Designing a minibinder against a kinesin light chain

The target is a kinesin light chain sequence, possibly a single domain, from a bdelloid rotifer. The site is a mostly helical surface near its amino terminus, mixing aromatic, small nonpolar and charged side chains. The binder has 75 residues and meets the site with two helices.

Target sequence: MGDYSKALEFYEKAHKIREKALPSNHPDLAQSYNNIGAVYDNMGDYSKALEFYEKSLKIRGKALPPNHPDLAGSYNNIGTTYFGKGDYSKALSFLEKALSIWQKSLPPNHPNIKTVTNSIDYVKKKM

Starting binder: SAALEREIRETEELLEEAEELAEAFEEMAREYGESGEESTPAERFLGEIARTMLEEMRDLAEYLRERIAELKRQQ

Predicted complex (target, then binder):
Amino acid sequence: MGDYSKALEFYEKAHKIREKALPSNHPDLAQSYNNIGAVYDNMGDYSKALEFYEKSLKIRGKALPPNHPDLAGSYNNIGTTYFGKGDYSKALSFLEKALSIWQKSLPPNHPNIKTVTNSIDYVKKKM
Amino acid sequence: SAALEREIRETEELLEEAEELAEAFEEMAREYGESGEESTPAERFLGEIARTMLEEMRDLAEYLRERIAELKRQQ
Repeated sequence: MGDYSKALEFYEKAHKIREKALPSNHPDLAQSYNNIGAVYDNMGDYSKALEFYEKSLKIRGKALPPNHPDLAGSYNNIGTTYFGKGDYSKALSFLEKALSIWQKSLPPNHPNIKTVTNSIDYVKKKM
Repeated sequence: SAALEREIRETEELLEEAEELAEAFEEMAREYGESGEESTPAERFLGEIARTMLEEMRDLAEYLRERIAELKRQQ
């Protein structure tokens, strides 16, 4: 817990610097939100993780084309967080969005496609 | 102008903060990056994040140095 608090402190400082230095729709701000969300997800604070992943997705959704692989990364992160919360219906919905985008934007043997396919299969077994 | 001088000073302050954070992430990456096969998943996660953030802060510092140079050319 103390190590996560230290990481969050540094990420918040880094985000504030980027916010002052970069335009509000800059992809590095979306990455900052994603990094903060990943820390909360690893801590098991799924509500906070979703809050920050949604902020990242909002920036990416405005800045990127609809089949951009970073959007799929955002959907995958949200999906795995809903799985951690036990909301398997929402987890499945978001993981399938990620798979759909990655199948259009990545080579068919890409590790992300294999990983998200395995995640979908696992979620379905839990349902 | 006074506005230009203020912007240069503010950008230099951001650069100093970015460099300090890069040093902090570098130290964090060394702390967790030297974990052996007995490191916990949490320690491996924190090490990976620290290395990512180190790279990102170094990139931001480079961007800020270039911006400072451009602003000073306008003086």

All structures and binding effects here, however plausible, are computed rather than measured. Each variant changes two binder residues and is compared with the working design, the best so far.

1. Q: Binder Phe25 packs on target Phe10 and Tyr11, and Leu60 on target Ile17. What follows from changing phenylalanine 25 to serine and leucine 60 to isoleucine? A: Predicted binding is about the same, so the starting design stays. Ser25 only grazes Phe10, while Ile60 adds target Ala21 and Leu22, perhaps offsetting the loss.

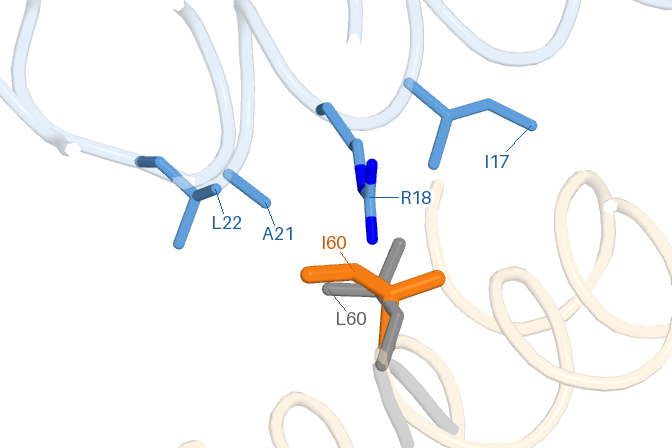
Leucine 60 to isoleucine near target Ile17, Ala21 and Leu22, with the old side chain gray, the new orange and target residues blue. These views use one predicted model apiece and draw its polar contacts as dashes; the text goes by what most predictions agree on, which may be fewer bonds.

2. Q: Binder Tyr32, in a loop, hydrogen-bonds to target Asp3, and Met53, in the second helix, packs on target Tyr11. What about tyrosine 32 to asparagine with methionine 53 to glutamate? A: The pair is predicted to boost binding and enters the working design. Asn32 makes no steady contact. Glu53 keeps Tyr11, forms a salt bridge with target Arg18 and hydrogen-bonds to target Asn35, suggesting that a carboxylate suits this polar spot.

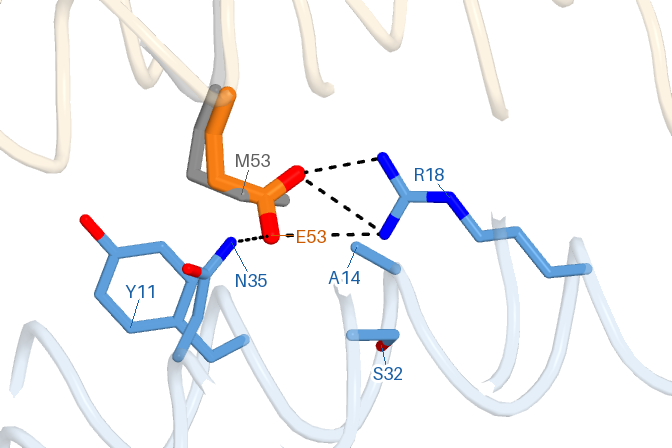
Methionine 53 to glutamate near target Tyr11, Arg18 and Asn35.

3. Q: Binder Leu21, in the first helix, touches target Phe10, Lys13, Ala14 and Ile17, while Glu53 holds Tyr11, Arg18 and Asn35. How do leucine 21 to valine and glutamate 53 to tyrosine fare? A: The calculation disfavors them. The shorter Val21 misses Phe10, and Tyr53 packs on Tyr11, Ala14 and Asn35 without the salt bridge or hydrogen bond. Either loss could matter.

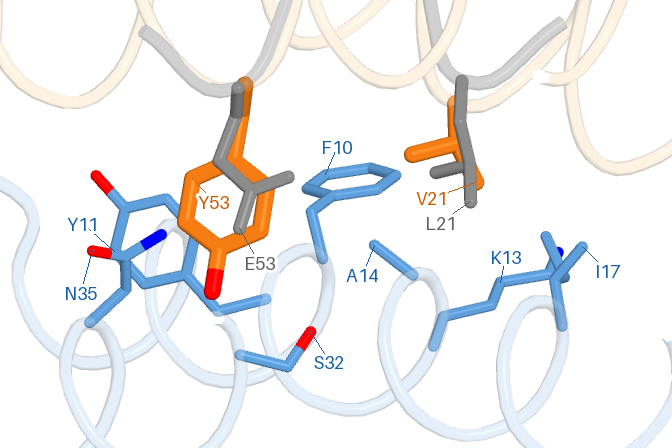
Glutamate 53 to tyrosine and leucine 21 to valine near target Phe10, Tyr11 and Asn35.

4. Q: Binder Glu43 packs on target Met1 and hydrogen-bonds to its backbone. What if glutamate 43 to aspartate accompanies glutamate 53 to tyrosine, at the Arg18 salt bridge? A: This is predicted to diminish binding greatly. Asp43 loses Met1, and Tyr53 again replaces polar bonds with packing, which seems a poor trade.

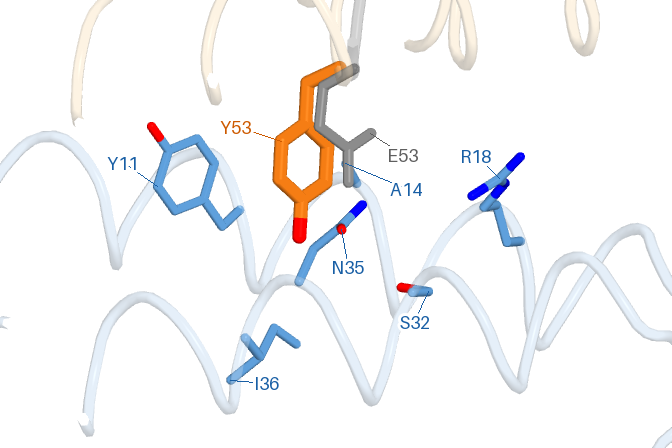
Glutamate 53 to tyrosine near target Tyr11, Arg18 and Asn35.

5. Q: Binder Ala18 grazes target Ile17, and Leu46 packs on target Gly2, Asp3 and Tyr4. What comes of alanine 18 to leucine and leucine 46 to tryptophan? A: The variant is disfavored by the calculation. Leu18 packs on Ile17 and Trp46 reaches target Ala7, but binder Leu21 and Met28 lose those same partners. The added bulk may displace neighbors.

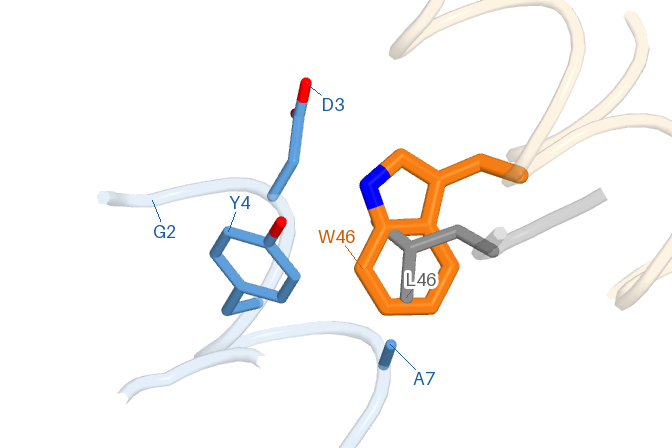
Leucine 46 to tryptophan near target Asp3, Tyr4 and Ala7.

6. Q: Binder Glu43 contacts target Met1, and Ile49 packs on target Tyr11. What do glutamate 43 to phenylalanine and isoleucine 49 to glutamine do? A: Predicted binding holds about level, and neither is kept. Phe43 packs on Met1 without the hydrogen bond, while Gln49 keeps Tyr11 and bonds to the backbone of target Asn35. These effects may cancel.

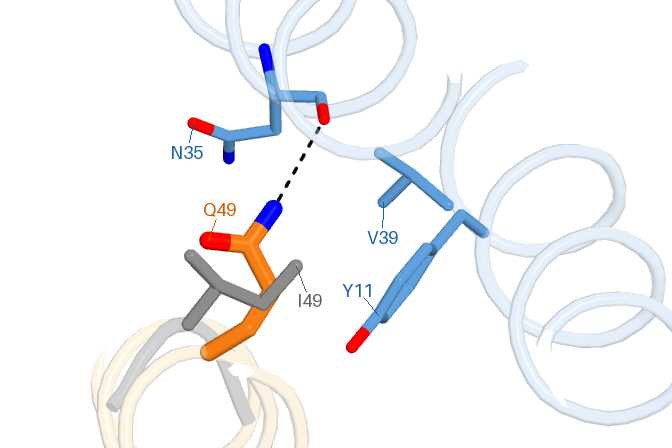
Isoleucine 49 to glutamine near target Tyr11 and Asn35.

7. Q: In the binder's first helix, Glu17 rests on target Ile17, and Met28 on target Ala7 and Phe10. What about glutamate 17 to glutamine with methionine 28 to leucine? A: The calculation favors the pair, and both are carried forward. Gln17 keeps Ile17 and Leu28 keeps Ala7. Binder Glu31 gains a salt bridge with target Lys6, though it also nears the like-charged Asp3. That bridge, or having no charge against nonpolar Ile17, may help.

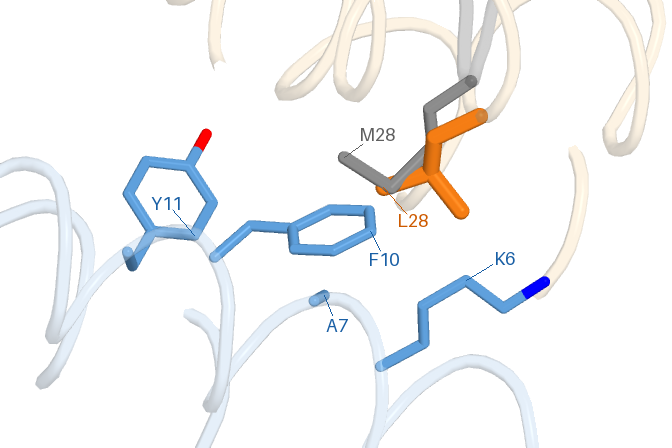
Methionine 28 to leucine near target Lys6, Ala7 and Phe10.

8. Q: Binder Ala42 packs on target Tyr4, and Leu46 on Asp3 and Tyr4. How do alanine 42 to leucine and leucine 46 to isoleucine fare? A: They are predicted to diminish binding sharply. Leu42 keeps Tyr4, but Ile46 only brushes the target. Extra bulk at 42 or branching near the backbone at 46 may spoil the fit.

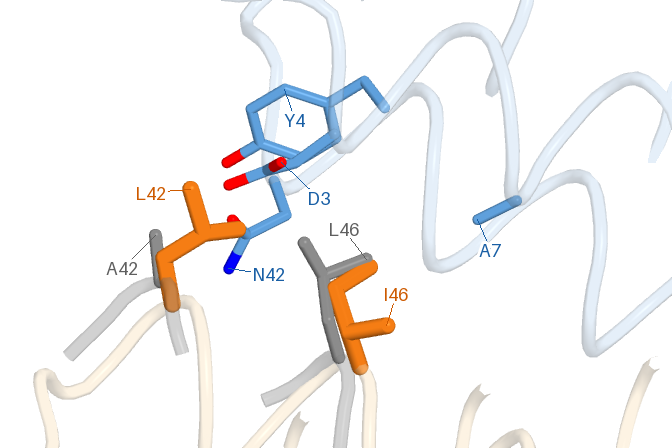
Leucine 46 to isoleucine and alanine 42 to leucine near target Asp3 and Tyr4.

9. Q: Binder Leu14 covers target Ile17, Lys20 and Ala21, and Phe45 covers target Tyr4, Ala38, Val39 and Asn42. What follows from leucine 14 to tyrosine and phenylalanine 45 to methionine? A: The calculation strongly disfavors this variant. Tyr14 retains only Lys20, and Met45 loses Tyr4. Thinner packing at both ends of the site is the likely cost.

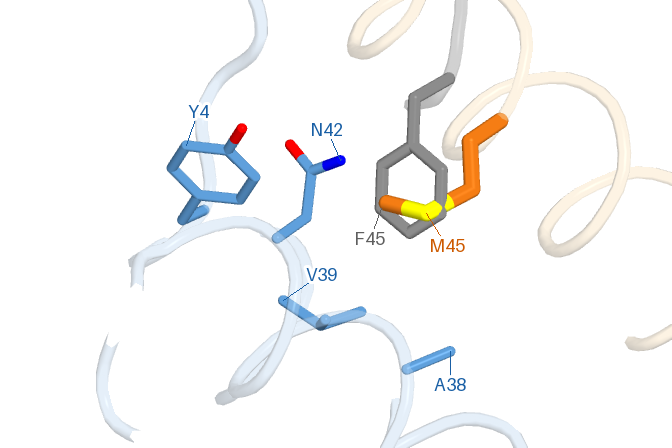
Phenylalanine 45 to methionine near target Tyr4, Ala38, Val39 and Asn42.

10. Q: Binder Ile49 packs on target Tyr11 and makes a backbone hydrogen bond to it, while Glu55 has no steady contact. What about isoleucine 49 to methionine with glutamate 55 to glycine? A: Together they are predicted to boost binding, and both join the working design. Met49 keeps those contacts and adds target Asn35, while Gly55 stays clear. Methionine's reach may be the benefit, even though binder Glu56 loses its Arg18 salt bridge and nears the like-charged target Asp28.

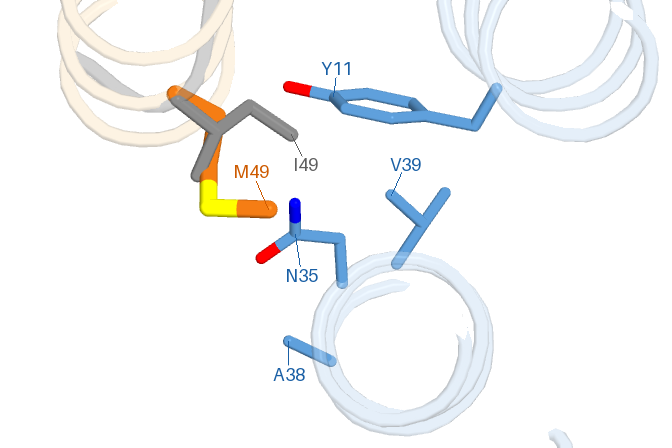
Isoleucine 49 to methionine near target Tyr11 and Asn35.

11. Q: Binder Asn32 skims target Asp3, and Phe45 spans target Tyr4, Ala38, Val39 and Asn42. What do asparagine 32 to tyrosine and phenylalanine 45 to histidine do? A: They are predicted to diminish binding. Tyr32 makes only glancing contacts, and His45 merely brushes Asn42. A smaller, more polar ring probably suits this largely nonpolar patch less well.

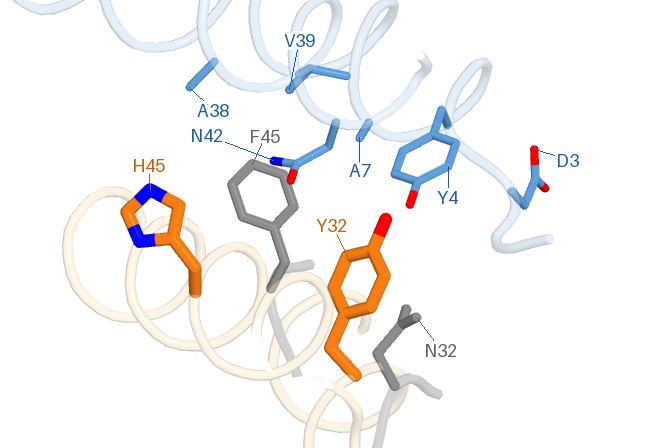
Phenylalanine 45 to histidine and asparagine 32 to tyrosine near target Asp3, Tyr4 and Asn42.

12. Q: Binder Glu53 engages target Tyr11, Arg18 and Asn35, and Tyr63 packs on target Leu22. What comes of glutamate 53 to methionine and tyrosine 63 to phenylalanine? A: The pair is heavily disfavored by the calculation. Phe63 keeps Leu22, but Met53 holds only Tyr11. The missing polar bonds are the likelier cause, although binder Glu56 regains its bridge to Arg18.

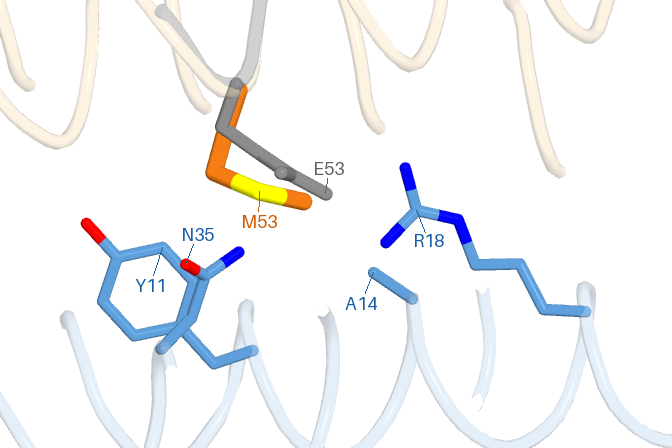
Glutamate 53 to methionine near target Tyr11, Arg18 and Asn35.

13. Q: Binder Leu21 lies across target Phe10, Lys13, Ala14 and Ile17, and Ala24 against Phe10. How do leucine 21 to lysine and alanine 24 to tyrosine fare? A: The calculation strongly disfavors them and finds no reliable bound arrangement. Burying a charge near Lys13, or crowding Phe10, could be responsible.

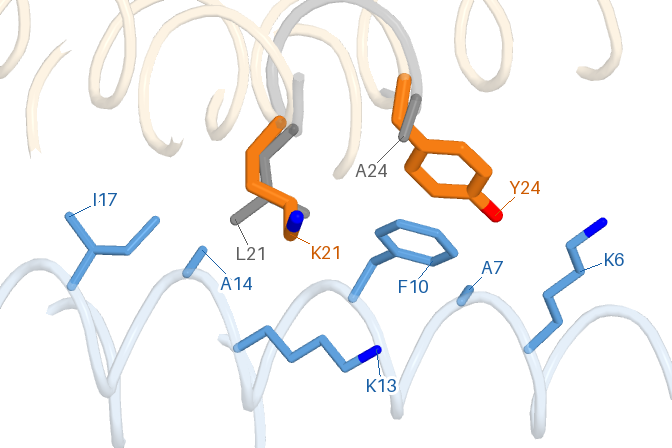
Leucine 21 to lysine and alanine 24 to tyrosine near target Phe10, Lys13 and Ile17.

14. Q: Binder Phe25 packs on target Phe10 and Tyr11, and Leu46 on target Asp3 and Tyr4. What about phenylalanine 25 to methionine with leucine 46 to isoleucine? A: This is predicted to diminish binding. Both keep their partners, so their contacts do not explain it. Elsewhere, binder Glu53 loses its hydrogen bond to target Asn35 and binder Tyr63 leaves Leu22, hinting at a shifted fit.

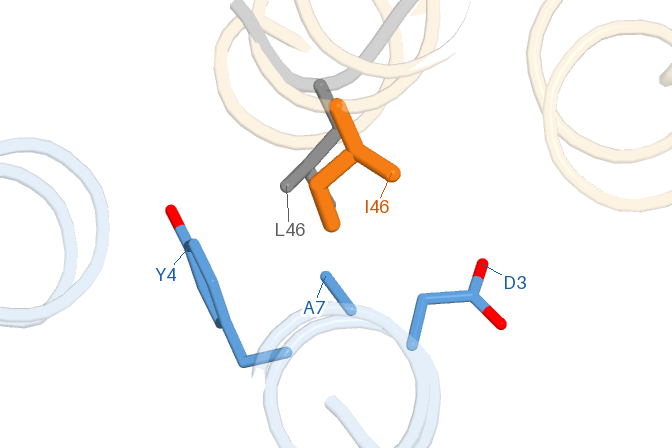
Leucine 46 to isoleucine near target Asp3, Tyr4 and Ala7.

15. Q: Binder Ala24 touches target Phe10, and Ala42 touches target Tyr4. What follows from alanine 24 to valine and alanine 42 to valine? A: The calculation disfavors the pair. Both contacts persist, but binder Leu28 loses target Ala7. Valine may be too bulky here, and it generally suits helices less than alanine does.

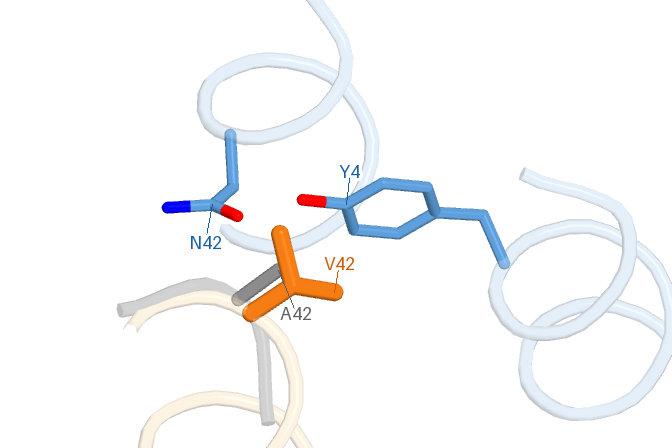
Alanine 42 to valine near target Tyr4 and Asn42.

16. Q: Binder Phe25 sits on target Phe10 and Tyr11, and Glu53 pairs with target Arg18. What do phenylalanine 25 to histidine and glutamate 53 to arginine do? A: They are predicted to diminish binding greatly, and the binder's placement becomes uncertain. Repulsion between Arg53 and Arg18 is plausible, though His25 may contribute.

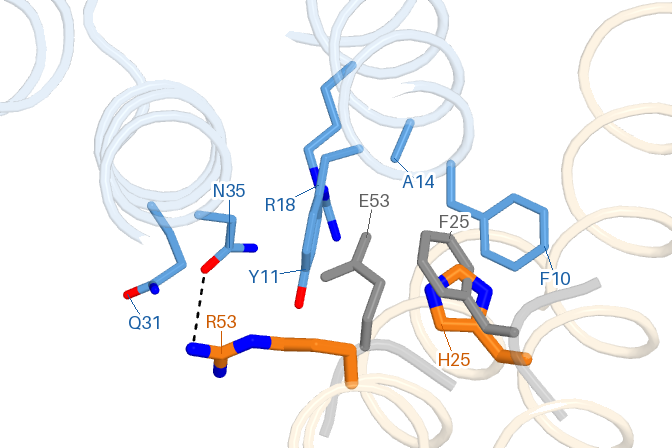
Glutamate 53 to arginine and phenylalanine 25 to histidine near target Phe10, Tyr11 and Arg18.

17. Q: Binder Leu28 now packs on target Ala7 and Phe10, and Ala50 grazes target Tyr11. What comes of leucine 28 to aspartate and alanine 50 to valine? A: The variant is strongly disfavored by the calculation. Val50 still only grazes Tyr11. Asp28 forms a salt bridge with target Lys6 but loses Ala7, and binder Leu14, Leu21 and Phe25 each lose a contact. The bridge apparently cannot repay the lost packing.

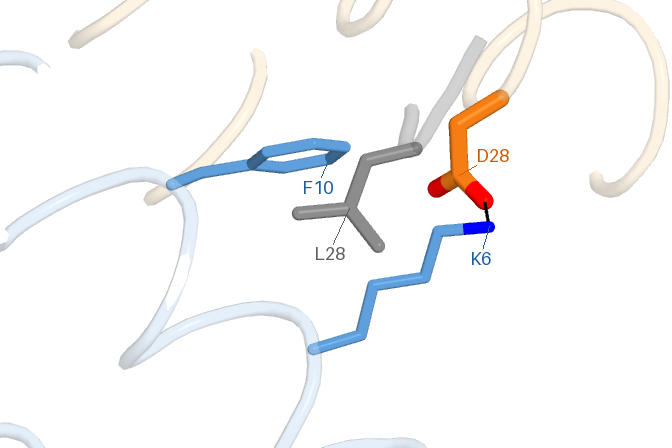
Leucine 28 to aspartate near target Lys6 and Phe10, with the old binder laid onto the new pose.

The best design is variant 10, carrying Gln17, Leu28, Asn32, Met49, Glu53 and Gly55. The calculation strongly favors it over the start and models its interface confidently.

Final binder: SAALEREIRETEELLEQAEELAEAFEELARENGESGEESTPAERFLGEMARTELGEMRDLAEYLRERIAELKRQQ

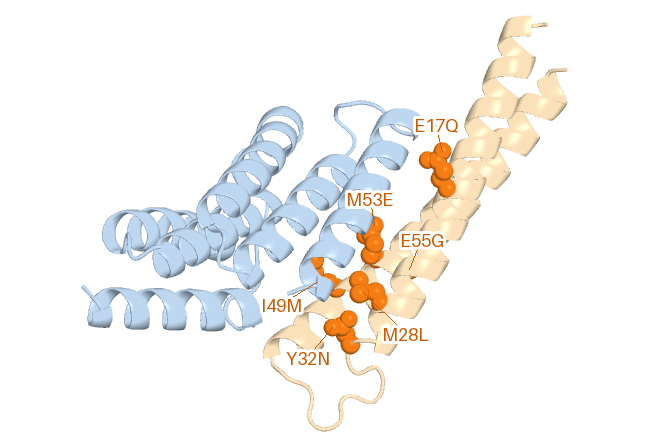
The final complex, with the target pale blue, the binder pale orange and side chains that differ from the start as orange spheres.

Because changes came in pairs, each position's role is inferred. On the binder's first helix, the predictions favor leucines at 14, 21 and 28 along the target strip from Ala7 to Ala21, with neutral Gln17 against Ile17. Binder Phe25 covers Phe10 and Tyr11, although serine was tolerated there in one pairing.

On the second helix, they favor Phe45 and Leu46 around target Tyr4, Met49 reaching Tyr11 and Asn35, and Glu53 bonding to Arg18 and Asn35. They argue against enlarging the alanines at binder positions 24 and 42, putting charges at 21 or 28, replacing Phe45 or Leu46, and giving up the carboxylate at 53.